# Designing a minibinder for chloroplast iron superoxide dismutase

How can a small helical protein cover a surface where aromatic rings lie among charged and polar side chains? Shielding the rings from water is generally favorable, but burying a charge without a partner is costly. This is the problem posed by a site on superoxide dismutase [Fe] 1, a chloroplast enzyme of green plants. All structures and binding effects described here come from computation, and none has been measured.

Target sequence: MAASSAVTANYVLKPPPFALDALEPHMSKQTLEFHWGKHHRAYVDNLKKQVLGTELEGKPLEHIIHSTYNNGDLLPAFNNAAQAWNHEFFWESMKPGGGGKPSGELLALLERDFTSYEKFYEEFNAAAATQFGAGWAWLAYSNEKLKVVKTPNAVNPLVLGSFPLLTIDVWEHAYYLDFQNRRPDYIKTFMTNLVSWEAVSARLEAAKAASA

Starting minibinder, 75 residues: MSLRAVWRRPRRIRIALLLMMHHYFRKGDGLTEEEARRWKLVEELYEKYNEILEELEAEIVASGDYTDEEEEEEQ

Each candidate makes one substitution in the binder and is compared with the baseline, the best design so far.

## Helix 1 and the end of helix 2

Q: What does R14W, in helix 1, do to the starting design?

A: It is predicted to be strongly deleterious. Binder R14 forms a salt bridge with target E172, and with tryptophan the binder cannot be placed reliably. A bulky, neutral ring probably leaves that carboxylate short of a partner.

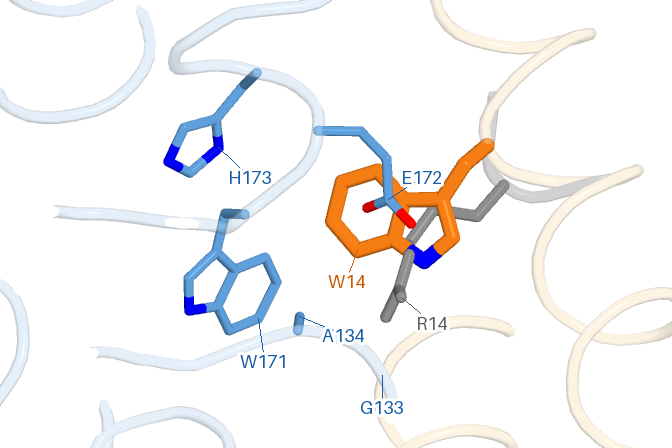
R14W overlaid on the baseline pose near target W171, E172 and H173, with the old side chain gray, the new one orange and target residues blue. These views use one predicted model apiece and draw its polar contacts as dashes; the text counts only contacts that most of the models share.

Q: How does V61H, late in helix 2, fare?

A: The prediction is neutral, and valine stays. Binder V61 rests against target F132, whereas histidine finds no lasting partner, and binder E74 also loses touch with target N181. Neither contact appears essential.

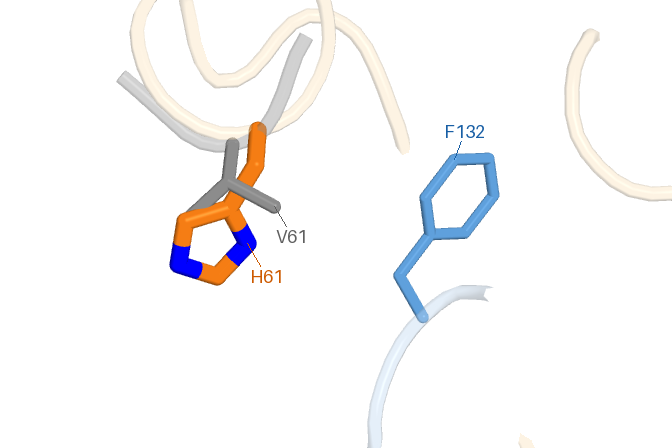
V61H beside target F132.

Q: What happens with L18R, in the middle of helix 1?

A: A strongly deleterious effect is predicted. Binder L18 nestles among target F34, H39, E172 and H173, and the arginine candidate has no dependable docking arrangement. Despite the nearby glutamate, this largely ring-lined space seems ill suited to a long, charged side chain.

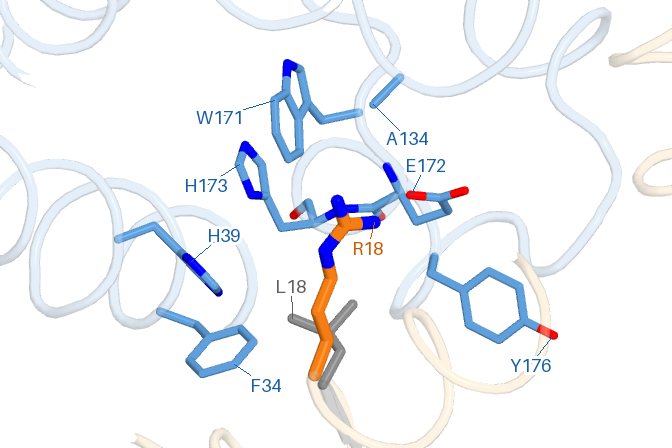
L18R overlaid on the baseline pose among target F34, H39, E172 and H173.

Q: What about exchanging rings further along helix 1, with F25H?

A: This is predicted to be highly deleterious. Binder F25 lies across target E33, F34 and K38, while histidine reaches only F34. The larger, nonpolar ring presumably does better at covering the carbon portions of the two charged residues.

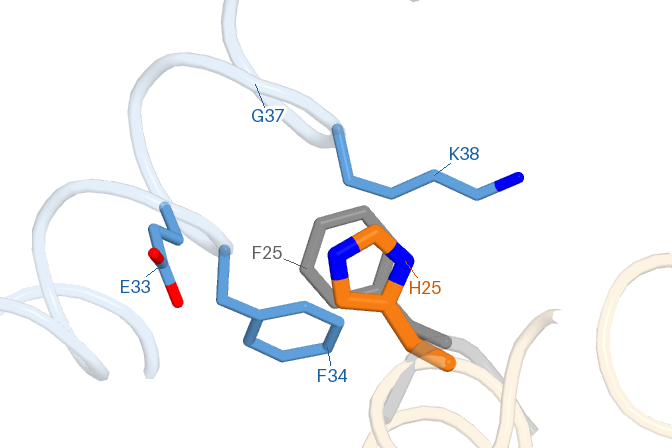
F25H with target E33, F34, G37 and K38.

Q: How does L19H, also in helix 1, compare?

A: It is predicted to be neutral and is not kept. Histidine leans on target Y176, as leucine does. Elsewhere, binder L3 meets target F132, binder R4 meets target T130, and binder L18 loses target F34 while gaining a backbone hydrogen bond to Y176. These shifts bring no apparent net gain.

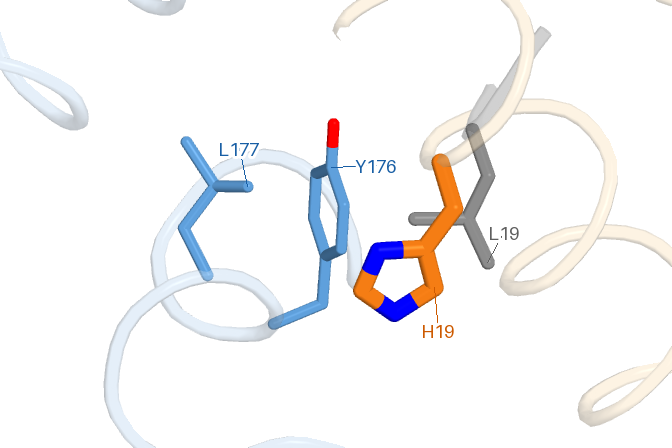
L19H beside target Y176 and L177.

Q: What follows from V61P in helix 2?

A: Proline is predicted to be severely deleterious. Valine touches target F132, but this candidate yields no trustworthy complex. Since histidine gives up the same contact harmlessly, the likely cause is the backbone: proline lacks the amide hydrogen that helical hydrogen bonding requires.

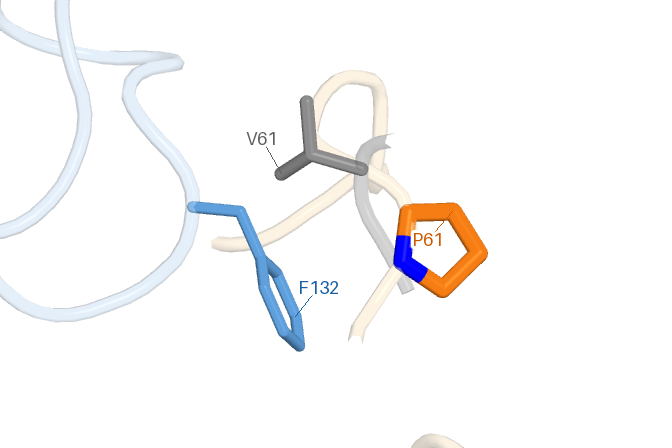
V61P next to target F132.

Q: What is the effect of L18V in helix 1?

A: The predicted effect is strongly deleterious. Valine keeps target F34 but no longer reaches H39, E172 or H173, and binder E74 parts from target N181. Taken with the arginine result, this suggests that the position needs leucine's reach and shape as well as its nonpolar character.

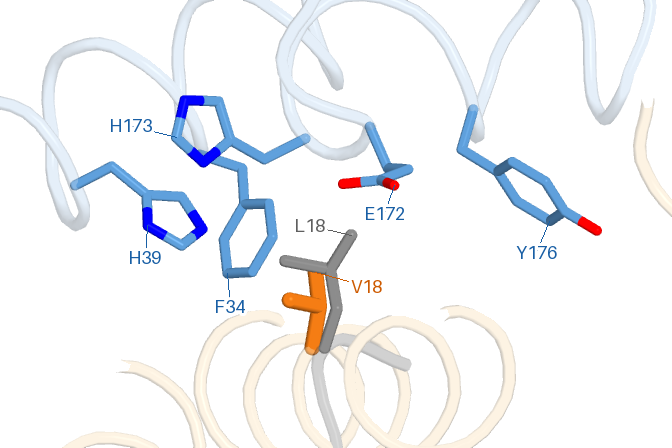
L18V among target F34, H39, E172 and H173.

Q: What if R14G removes a side chain from helix 1?

A: That is predicted to be highly deleterious. Glycine cannot form the salt bridge to target E172, and the binder's placement becomes uncertain. It may also loosen the helix, but the missing positive charge is the simplest explanation that covers both glycine and tryptophan.

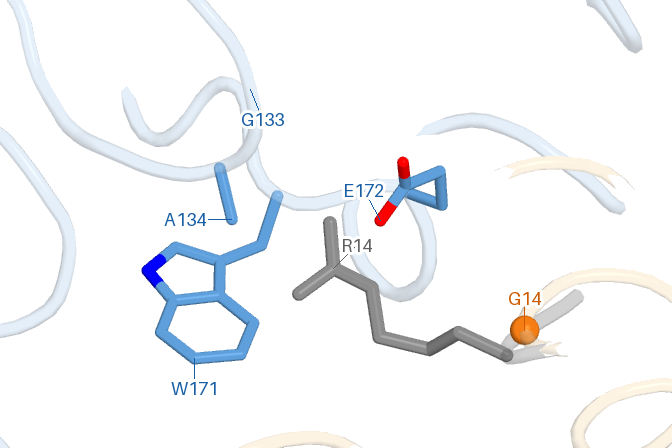
R14G overlaid on the baseline pose near target G133, A134, W171 and E172.

Q: How does the design respond to M21F in helix 1?

A: The substitution is predicted to be strongly deleterious. Binder M21 lies against target F34, and no convincing bound arrangement emerges with phenylalanine. A flexible methionine may fit a space that a rigid ring cannot, although both are hydrophobic.

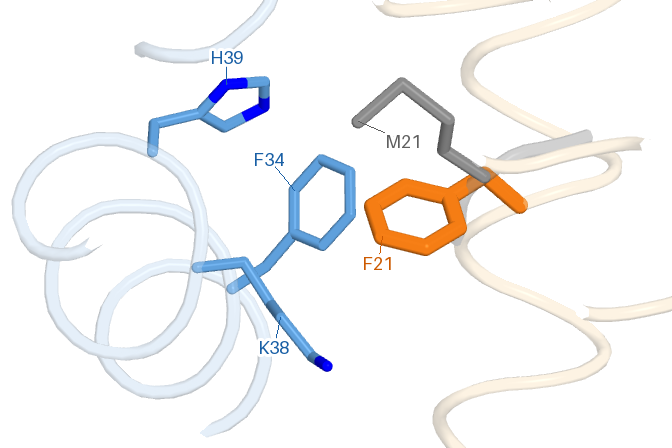
M21F near target F34, K38 and H39.

Q: And F25Q, which puts an amide on helix 1?

A: A severely deleterious result is predicted. Phenylalanine covers target E33, F34 and K38, whereas the glutamine candidate has no well-defined position on the target. Both replacements at binder position 25 are more polar, which points to a need for a broad hydrophobic face.

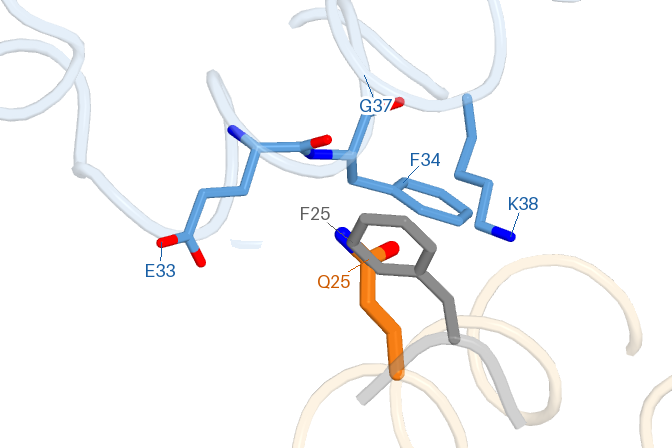
F25Q with target E33, F34, G37 and K38.

## Along the two main helices

Q: What does E54H, in helix 2, do?

A: It is predicted to be strongly beneficial and joins the baseline. Binder E54 hydrogen-bonds to target N79, makes a backbone hydrogen bond with N153, and lies against N153 and W171. Histidine engages only N153, through packing and a hydrogen bond.

Elsewhere, binder R11 gains a hydrogen bond to target N181 and is no longer close to the positive target R183. Binder E57 meets target G133, while binder E74 leaves N181. The benefit may therefore come from a reseating that eases charge repulsion, as much as from histidine's own contacts.

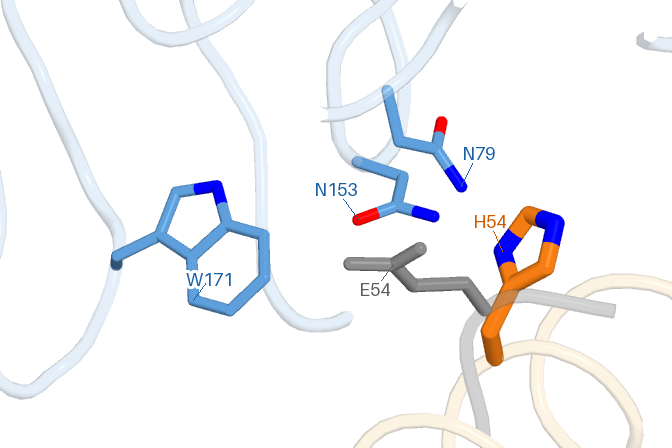
E54H with target N79, N153 and W171.

Q: With H54 in place, how does W39Y in helix 2 fare?

A: The change is predicted to be neutral, so tryptophan remains. Either ring rests on target K38, and tyrosine adds a hydrogen bond to it. Binder E43 gains packing against K38, and binder E74 against target N181. The new hydrogen bond may merely replace one with water.

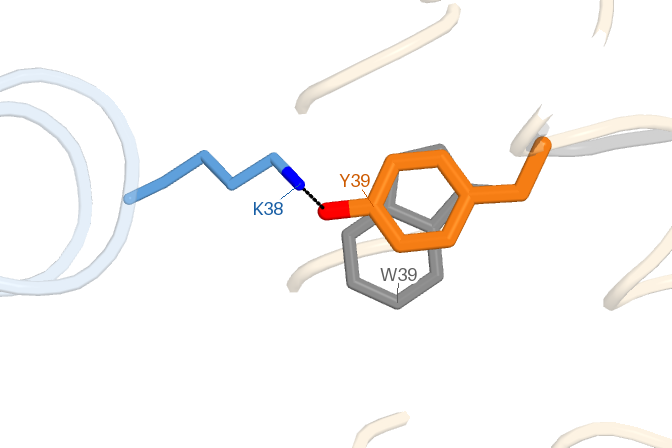
W39Y beside target K38.

Q: What comes of swapping isomers in helix 1, with I15L?

A: Leucine is predicted to be strongly deleterious. Both side chains touch target E172 and Y176, but binder R11 loses its hydrogen bond to target N181, and binder E57 loses target G133. Those contacts arrived with E54H, so the altered branching may disturb how the whole binder sits.

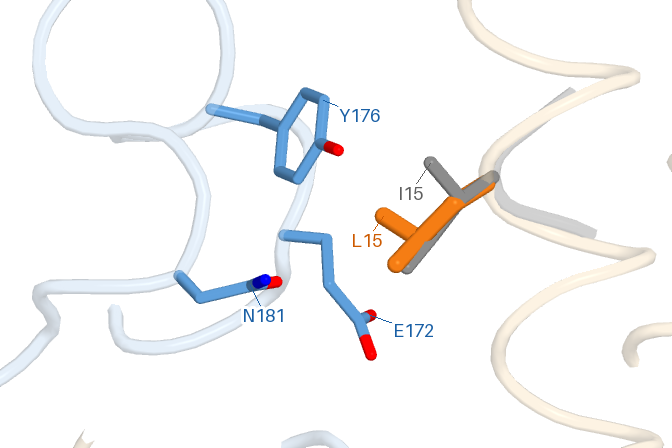
I15L near target E172, Y176 and N181.

## The loop after helix 2

Q: What is the outcome of Y66D, in the binder's loop?

A: It is predicted to be beneficial and is carried forward with H54. Tyrosine hydrogen-bonds to the backbone of target T130 and touches F132. Aspartate keeps only the F132 contact, while binder E43 gains packing against target K38. These contacts do not clearly explain the improvement.

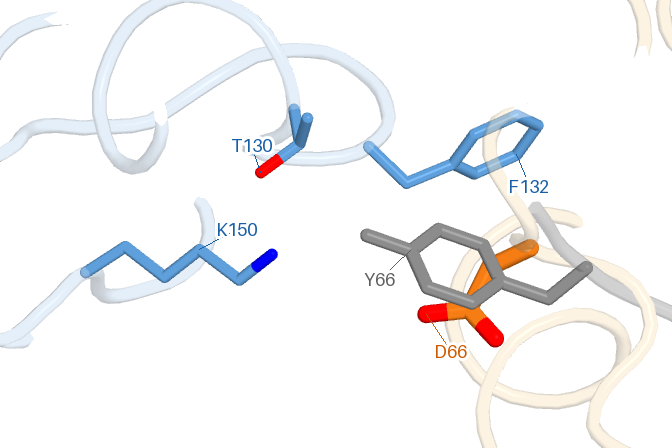
Y66D with target T130, F132 and K150.

## The helices near target Y176 and K38

Q: On this baseline, what does R12G in helix 1 do?

A: Its predicted effect is neutral, and it is not adopted. Neither arginine nor glycine holds a persistent contact with the target. The helix evidently tolerates glycine here, which supports reading the R14G result as the loss of a salt bridge.

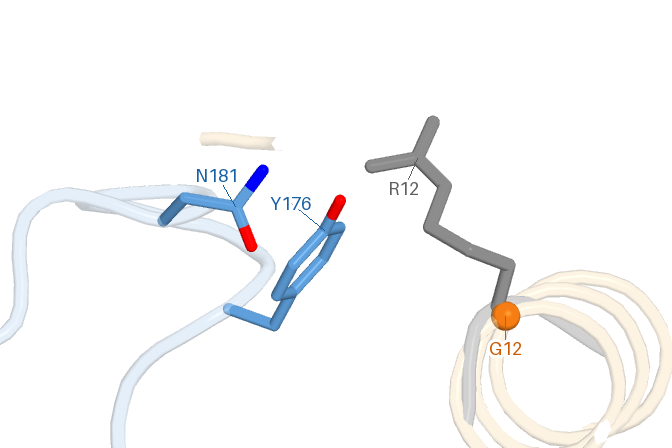
R12G shown with target Y176 and N181.

Q: How about I15K, which adds a positive charge to helix 1?

A: This candidate is predicted to be highly deleterious. Isoleucine sits against target E172 and Y176, and with lysine no reliable binding geometry is found. Lysine could in principle pair with the glutamate, but together with I15L the result suggests that isoleucine's shape matters more.

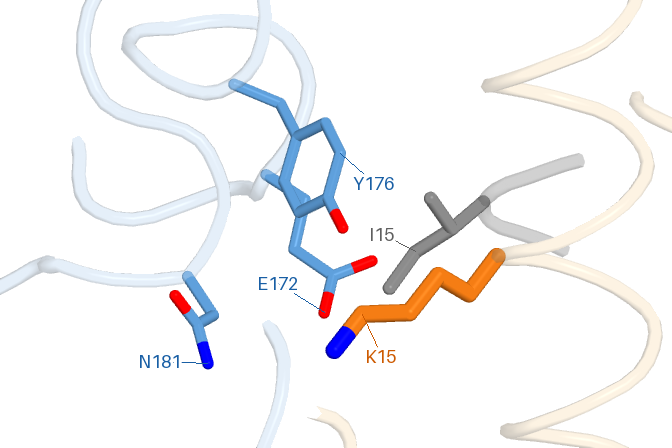
I15K near target E172, Y176 and N181.

Q: What happens when E43Q turns an acid into an amide in helix 2?

A: The prediction is strongly deleterious. Binder E43 lies along target K38 and forms a salt bridge with it, while the glutamine candidate cannot be docked with confidence. As the two side chains are nearly the same size, the lost charge is the probable cause.

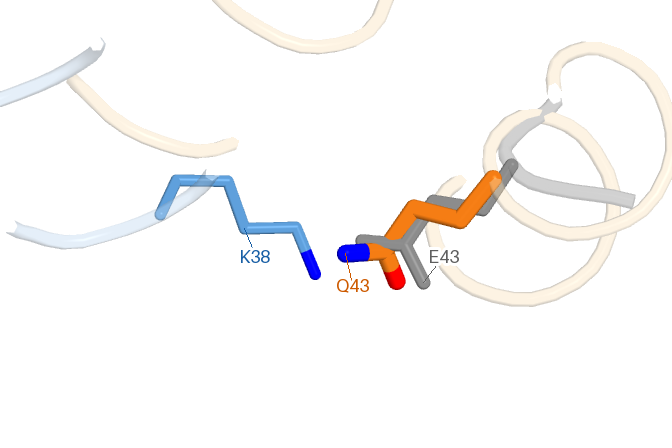
E43Q overlaid on the baseline pose beside target K38.

Q: What does R12M change in helix 1?

A: Methionine is predicted to be neutral, and arginine stays. Neither engages the target consistently. Along with glycine, this suggests that side-chain size and charge matter little at binder position 12.

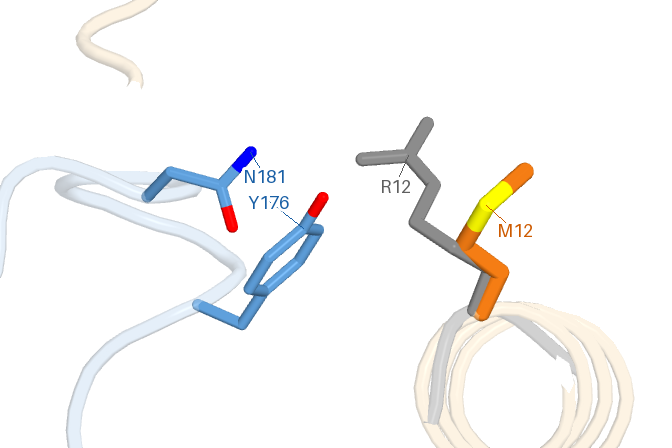
R12M shown with target Y176 and N181.

## The whole interface

The best design carries E54H and Y66D. Together they are predicted to be strongly beneficial relative to the start, and the interface is modelled with confidence.

Final sequence: MSLRAVWRRPRRIRIALLLMMHHYFRKGDGLTEEEARRWKLVEELYEKYNEILHELEAEIVASGDDTDEEEEEEQ

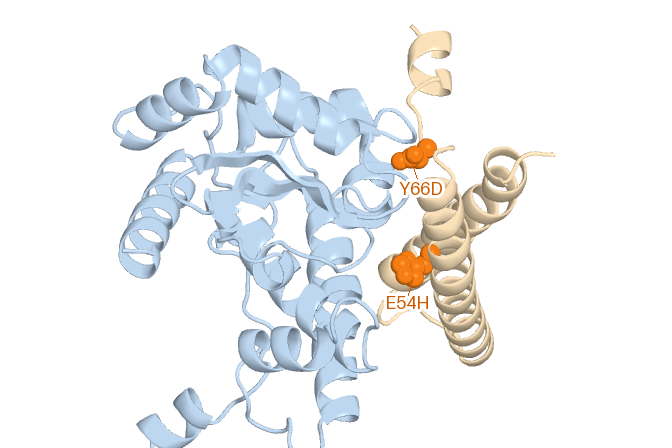
The final complex, with the target pale blue, the binder pale orange and the side chains changed by E54H and Y66D as orange spheres.

## What this target wants from a binder

The predictions favor a closely fitted hydrophobic face on helix 1. It has isoleucine at binder position 15 against target E172 and Y176, leucine at 18 reaching target F34, E172 and H173, flexible methionine at 21 on F34, and phenylalanine at 25 across target E33, F34, G37 and K38.

Around that face, they favor complementary charges: binder R11 and R14 for target E172, and binder E43 for target K38. Histidine is preferred to glutamate at binder position 54, next to target N153. Aspartate is preferred to tyrosine at binder position 66, beside target F132, for reasons that remain unclear.

Binder positions 12, 19 and 39 accept the replacements tried without predicted gain, and 61 accepts histidine. The predictions argue against proline at 61, removing the charge at 14 or 43, and placing charged or polar side chains at 15, 18 or 25. Even hydrophobic exchanges at 15, 18 and 21 are strongly disfavored, so this surface appears to select for shape as well as chemistry.